# Tuning a minibinder against a MarR family regulator

The target is a DNA-binding MarR family transcriptional regulator from Bacillota.

Target sequence: MDDIHNSIGYLLNISARLIKRNLDLKLIEFDITTSQWAILKLLSVELTLTQAQIAEKLNSDRATCGSVIDRLTNKKLVLKRMNTADRRAFDISLSQKGIDIVESLTKLASETNKQALQGISECDIETLYKVLHQIANNLEDKTWIGK

Starting binder: GFMEKLISKLEETVDDFLLMAKGLNEKEKEKLVPYMADDFLEEHLVAFAPPGEKFSKEELQAIYEFAKEFYRQVLKENQ

Modelled complex:
């Protein structure tokens, strides 16, 4: 690809920005950012995690993750409980308010995905996910750049 | 310095902020301001911090209040 506008990097960046903006516009009413949503969704599946586990699973630095968790705690969407196995750690889980709002946010995220994928066949969508996963796998070994 | 870098990063978000604000009534714009300030802290502050450095809770709150005022000013200037 010689044209910058057809480069993989450019296309991925613009697509991600447009998808995020579409979701942001839906999330304003709930006062829950996409980063906050990611944590709520993760907890809806994993049920209980420590802050370190959340940061690890989301590939987020620990300080940023802690700040987002604190905001969710202040909004009464997550609970912190002392870990019974390690009293220096806290278990993070959804509150009942958190559980309730995850259902609504899942619908909004689904709507954004449908809008982004409109007019694309199921076969092409399946290929898209496969290719994006392969690209991520190819680039996880950071030493490939240093040669 | 720090404040110059902070303002420069906030300025990078202005086009997206204004595009989002364009379709909103005044009540919705008031909700957009704190929303964007939270989003800014979560998406952009990692780029400021050298590895291993952390902002205190007081610093994060101060940056949040500054970002809200920045976006309010942007709305005011674009009415």
């Amino acid at each position: 690809m010689d044209d910058i506008h057809n480069s993989i990097g450019y296309l991925l960046n613009i697509s991600a920005r447009l998808i995020k903006r579409n979701l942001d516009l839906k999330l304003i009413e709930f006062d829950i950012t996409t980063s906050q949503w990611a944590i709520l969704k993760l907890l809806s599946v994993e049920l209980t995690l420590t802050q370190a586990q959340i940061a690890e699973k989301l590939n987020s630095d620990r300080a940023t993750c802690g700040s987002v968790i604190d905001r969710l705690t202040n909004k009464k969407l997550v609970l912190k409980r002392m870990n019974t196995a390690d009293r220096r750690a806290f278990d993070i889980s959804l509150s009942q308010k958190g559980i309730d709002i995850v259902e609504s946010l899942t619908k909004l995220a689904s709507e954004t995905n449908k809008q982004a994928l409109q007019g694309i066949s199921e076969c092409d969508i399946e290929t898209l996910y496969k290719v994006l996963h392969q690209i991520a796998n190819n680039l996880e070994d950071k030493t490939w750049i240093g040669k | 310095g720090f404040m110059e870098k902070l303002i420069s990063k906030l300025e990078e978000t202005v086009d997206d902020f204004l595009l989002m604000a364009k379709g909103l009534n005044e009540k919705e714009k008031e909700k957009l301001v704190p929303y964007m300030a939270d989003d800014f802290l979560e998406e952009h502050l990692v780029a400021f911090a050298p590895p291993g450095e952390k902002f205190s809770k007081e610093e994060l709150q101060a940056i949040y209040e500054f970002a809200k005022e920045f976006y309010r000013q942007v709305l005011k200037e674009n009415q």

Every structure and binding effect here is a computer prediction, not a measurement.

## Step 1: K57Y

Q: Binder K57, in helix 3, has no lasting contact with the target. What does K57Y do?

A: Computed binding hardly moves, so the starting design remains the baseline. The tyrosine only grazes target N74, probably too lightly to matter.

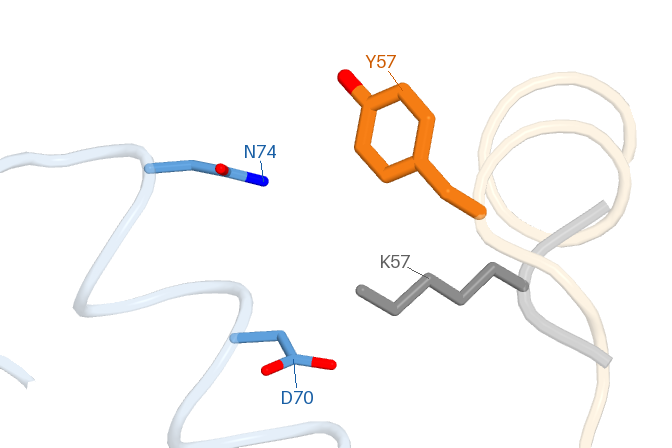
K57Y near target D70 and N74, with the old side chain gray, the new one orange and target residues blue. Each close-up shows one of several predicted models, with close polar atoms joined by dashes; some don't hold up in repeat predictions, and the text doesn't count them.

## Step 2: L24R and D38L

Q: Binder L24, in a loop, brushes target I28. In helix 2, binder D38 forms salt bridges with target R71 and K75, near acidic D31. How do L24R and D38L fare?

A: The pair ranks worse and is dropped. No reliable bound structure emerges. Leucine cannot form salt bridges, a plausible cost, but either edit could be responsible.

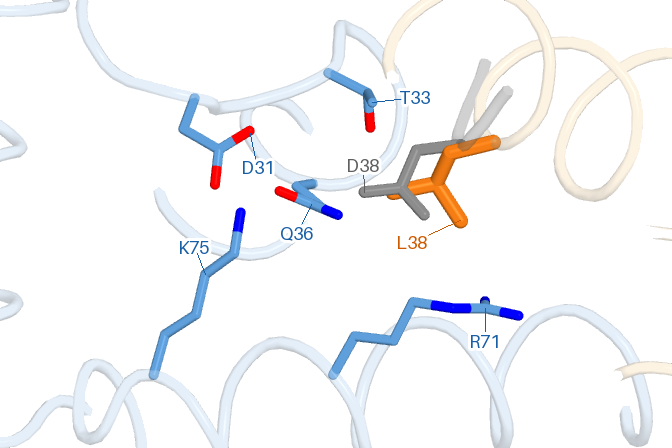
D38L with target D31, T33, Q36, R71 and K75.

## Step 3: Y35V and D38Q

Q: Binder Y35, in helix 2, hydrogen-bonds to target D24 and rests against L27, I28, I32 and T33. What if Y35V accompanies D38Q, which neutralizes the partner of target R71 and K75?

A: A large predicted loss follows, and the baseline stays. The binder's placement becomes uncertain. Valine lacks tyrosine's reach and hydroxyl, though the missing charge may also contribute.

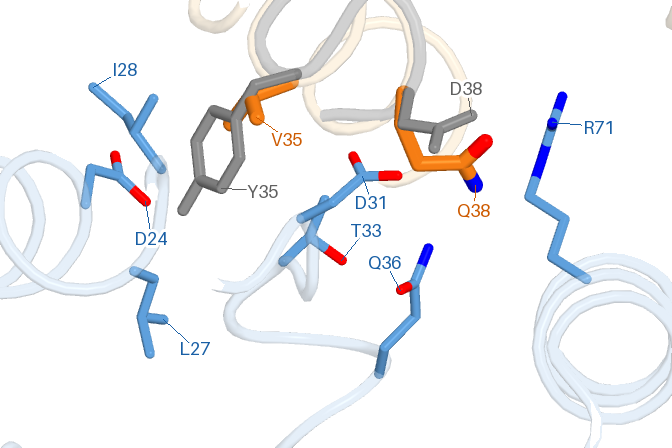
Y35V and D38Q overlaid on the baseline pose, with target D24, L27, I28 and R71.

## Step 4: D39P and Y64R

Q: Binder D39, in helix 2, pairs with target K20 near D24, while binder Y64, in helix 3, skims target R71. What comes of D39P and Y64R?

A: The variant is predicted to bind much more weakly and is discarded. It has no dependable pose. Proline may disrupt helix 2, although its effect is not isolated.

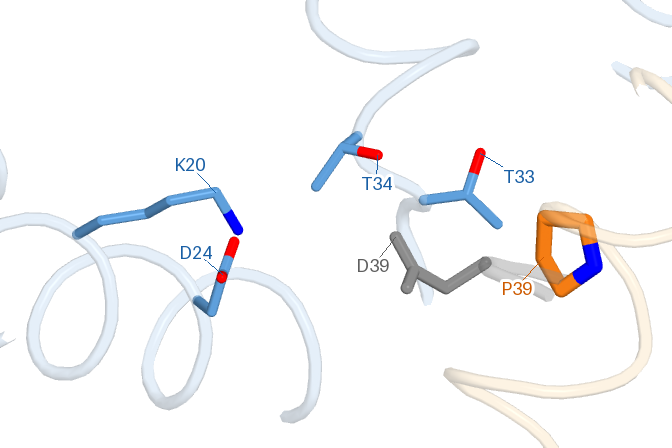
D39P with target K20, D24, T33 and T34.

## Step 5: E43Q and V46L

Q: In helix 2, binder E43 lies against target K20 and hydrogen-bonds to S35, while binder V46 touches target T64. What do E43Q and V46L change?

A: The design ranks about the same, so neither is kept. Both new residues preserve the old contacts, suggesting that these do not require a charge at position 43.

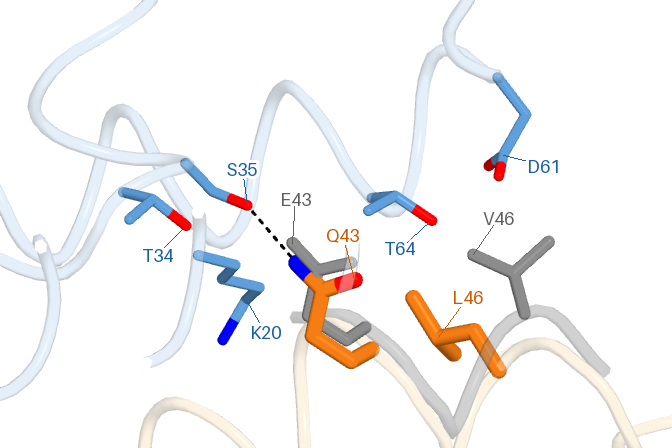
E43Q and V46L with target K20, S35 and T64.

## Step 6: L32K

Q: Binder L32, in helix 2, sits against target I28. How does L32K compare?

A: Computed binding goes down sharply, and leucine stays. The complex cannot be modelled with confidence. A charged side chain probably suits this hydrophobic contact poorly.

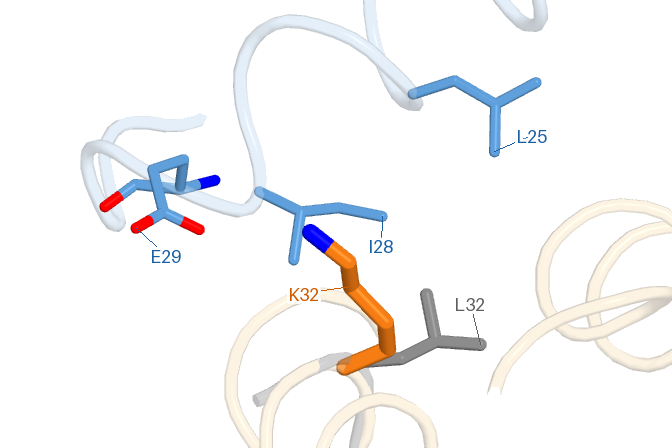
L32K overlaid on the baseline pose, with target L25, I28 and E29.

## Step 7: E42D

Q: Binder E42, in helix 2, hydrogen-bonds to target T33 and Q36 and touches S35 and V68. What happens when E42D shortens it?

A: It brings a large predicted gain and becomes the baseline. D42 keeps both hydrogen bonds and adds a salt bridge to target R71. Binder D38 now reaches target T33 and Q36, and binder D16 leans on target R17. The shorter acid may let the helix seat more closely.

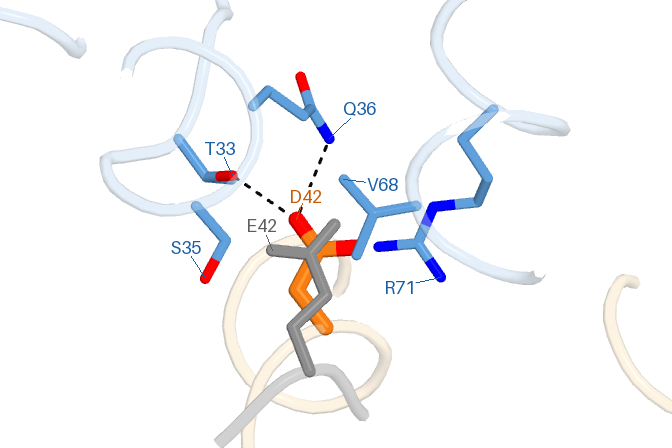
E42D with target T33, S35, Q36, V68 and R71.

## Step 8: L24M and D38E

Q: Binder L24 grazes target L25 and I28, while binder D38 engages target T33, Q36, R71 and K75. Where do L24M and D38E lead?

A: The pair ranks better, and both carry forward. M24 remains peripheral. E38 keeps its bonds to target Q36 and K75 but trades the R71 salt bridge for packing, while binder V46 shifts from target A63 and T64 to D61. The longer acid may fit better, but neither edit is tested alone.

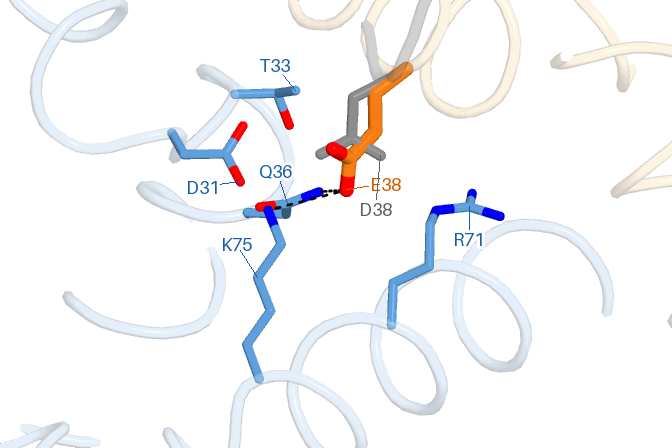
D38E with target D31, T33, Q36, R71 and K75.

## Step 9: E43W

Q: Binder E43 still contacts target K20 and S35. What does the bulkier E43W do?

A: Predicted binding is essentially unchanged, and E43 stays. Tryptophan rests on target K20 without the S35 hydrogen bond, suggesting that bond is dispensable.

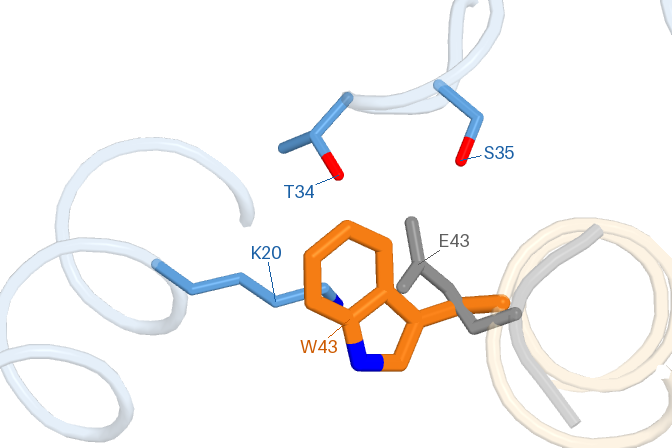
E43W with target K20, T34 and S35.

## Step 10: M20Q and E43K

Q: Binder M20, in helix 1, nestles against target R21, D24 and L25. What follows from M20Q plus E43K, a charge reversal beside target K20?

A: Computed binding goes down, so both are dropped. Q20 hydrogen-bonds to target R21 and D24 but leaves L25, and K43 puts positive charge near target K20. Lost hydrophobic contact, repulsion or both could explain it.

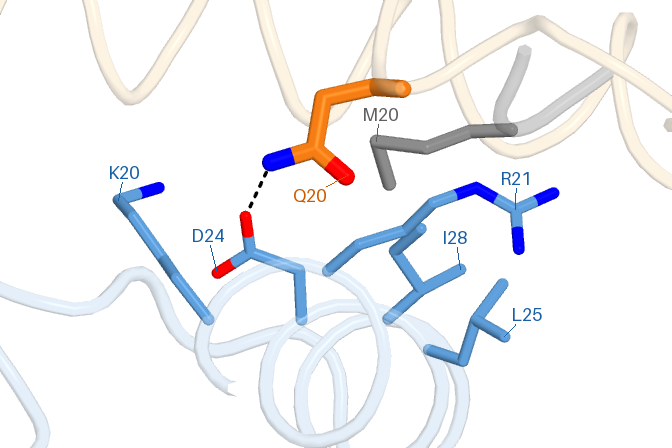
M20Q with target K20, R21, D24, L25 and I28.

## Step 11: K31W and L41G

Q: In helix 2, binder K31 forms a salt bridge with target E29, and binder L41 leans on target R71. How do K31W and L41G fare?

A: They rank far worse, leaving the baseline in place. No trustworthy pose results. Tryptophan cannot pair charges, and glycine removes packing and may loosen the helix, so either could contribute.

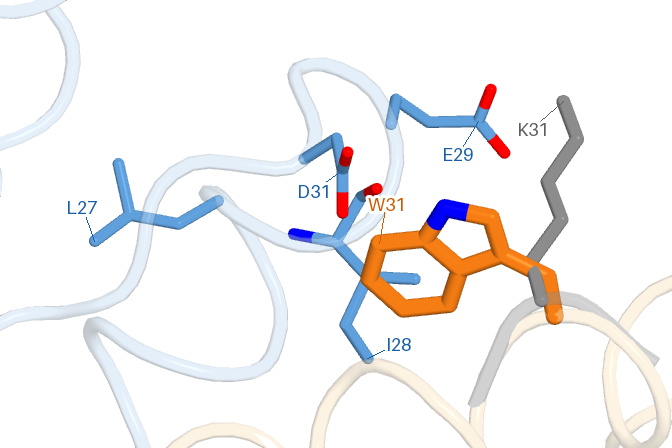
K31W overlaid on the baseline pose, with target L27, I28, E29 and D31.

## Step 12: L41D

Q: What if L41D alone puts an acid where the binder's leucine meets target R71?

A: The predicted loss is large, and the edit is rejected. The binding arrangement is unresolved, but leucine's nonpolar bulk seems more useful here than an opposite charge.

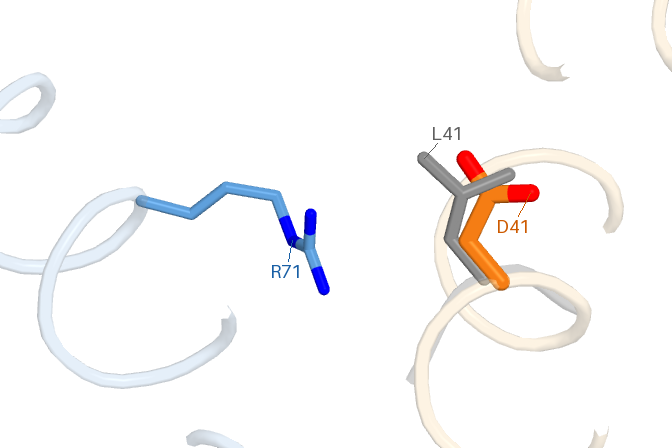
L41D overlaid on the baseline pose, with target R71.

## Step 13: Y35K

Q: Binder Y35 hydrogen-bonds to target D24 and covers L27, I28 and T33. What does Y35K do?

A: The variant is predicted to bind far more weakly, so tyrosine stays. Lysine forms a salt bridge with target D24 and still touches L27 and I28, but loses T33. A flexible chain probably cannot replace the ring's broad surface.

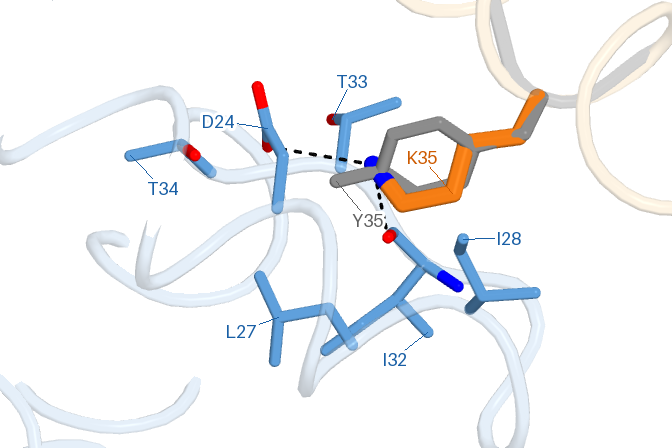
Y35K with target D24, L27, I28, I32 and T33.

## Step 14: K31N

Q: Binder K31 pairs with target E29. What is the effect of K31N?

A: It ranks worse and is set aside. Asparagine merely brushes target I28, so the missing salt bridge is the likely cause.

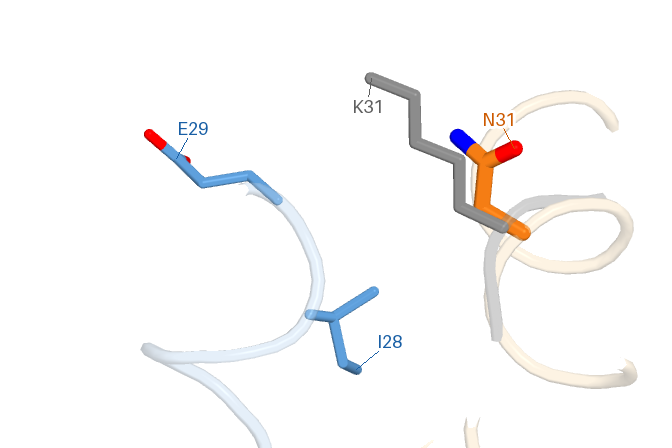
K31N with target I28 and E29.

## Step 15: V46Y and L60E

Q: Binder V46 touches target D61, and binder L60, in helix 3, skims target S67 and R71. What comes of V46Y and L60E?

A: The design is predicted to bind more tightly and becomes the baseline. Y46 lies against target A63 and T64, while E60 hydrogen-bonds to target S67 and forms a salt bridge with R71. Either set of contacts could supply the gain.

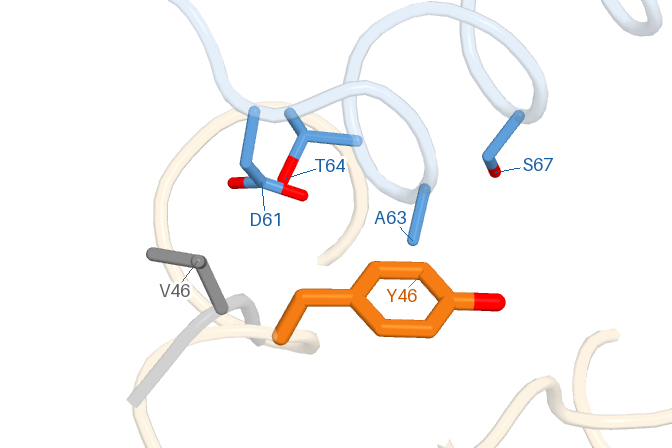
V46Y with target D61, A63, T64 and S67.

## Step 16: D39R and E43D

Q: Binder D39 pairs with target K20 near acidic D24, and binder E43 contacts target K20 and S35. How do D39R and E43D compare?

A: Computed binding holds roughly level, and the baseline stands. R39 pairs with target D24 and D43 with target K20, but salt bridges to target R17 and E29 disappear. These changes may cancel out.

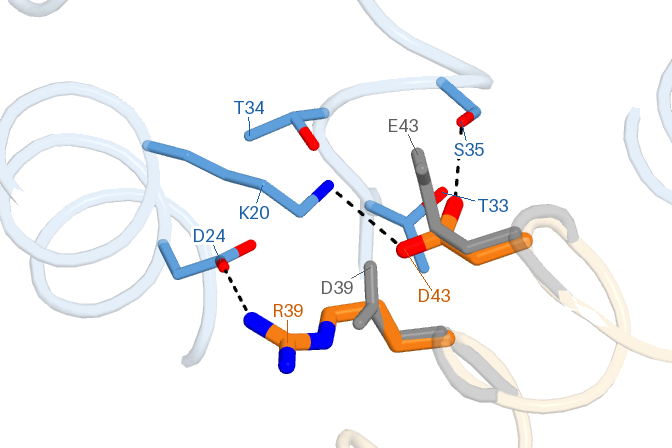
D39R and E43D with target K20, D24 and S35.

## Step 17: L41E and P51D

Q: Binder L41 rests on target R71, while binder P51, in a loop, makes no stable target contact. What do L41E and P51D bring?

A: The result is a predicted loss, and neither is kept. E41 adds a salt bridge to target R71, D51 stays unengaged, and binder Y35 loses target I32. These contacts do not clearly explain the result, though it echoes L41D.

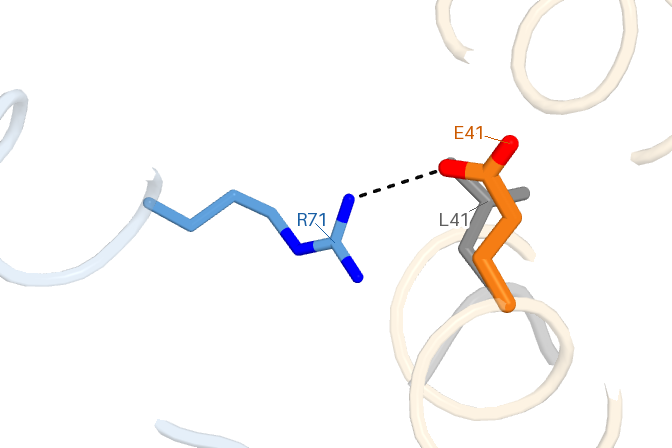
L41E with target R71.

## The resulting design

The best design comes from step 15. It carries L24M, D38E, E42D, V46Y and L60E, and ranks far better than the start, with a confidently predicted interface.

Final binder: GFMEKLISKLEETVDDFLLMAKGMNEKEKEKLVPYMAEDFLDEHLYAFAPPGEKFSKEEEQAIYEFAKEFYRQVLKENQ

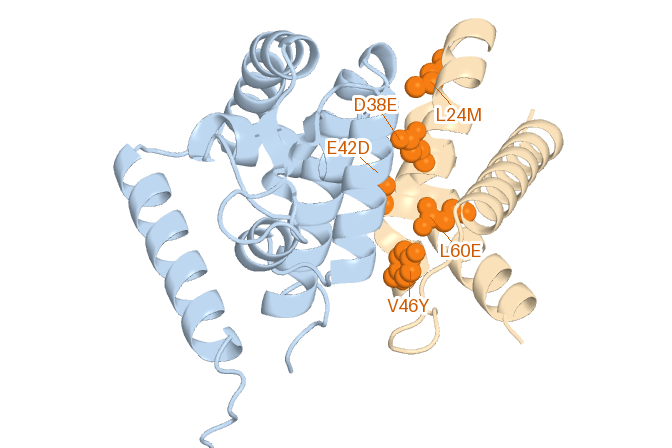
The final complex, with the target pale blue, the binder pale orange and side chains that differ from the start as orange spheres.

## What this target wants

The predictions favor an interface built on binder helix 2. Hydrophobic L32 and aromatic Y35 cover the patch around target I28, supported by M20 from helix 1, while positively charged binder K31 meets target E29.

Around target T33, Q36 and R71, they favor a short acid at binder position 42, the clearest single gain, and nonpolar leucine at 41. Glutamates at binder positions 38 and 60 and tyrosine at 46 also appear suitable, though each arrives with a second edit. Binder position 43 tolerates varied side chains, with lysine in doubt.

The predictions argue against lysine at binder positions 32 or 35, acids at 41, removing the charge at 31, and probably proline or glycine within helix 2. A new salt bridge appears to be a poor trade for a well-seated hydrophobic or aromatic side chain.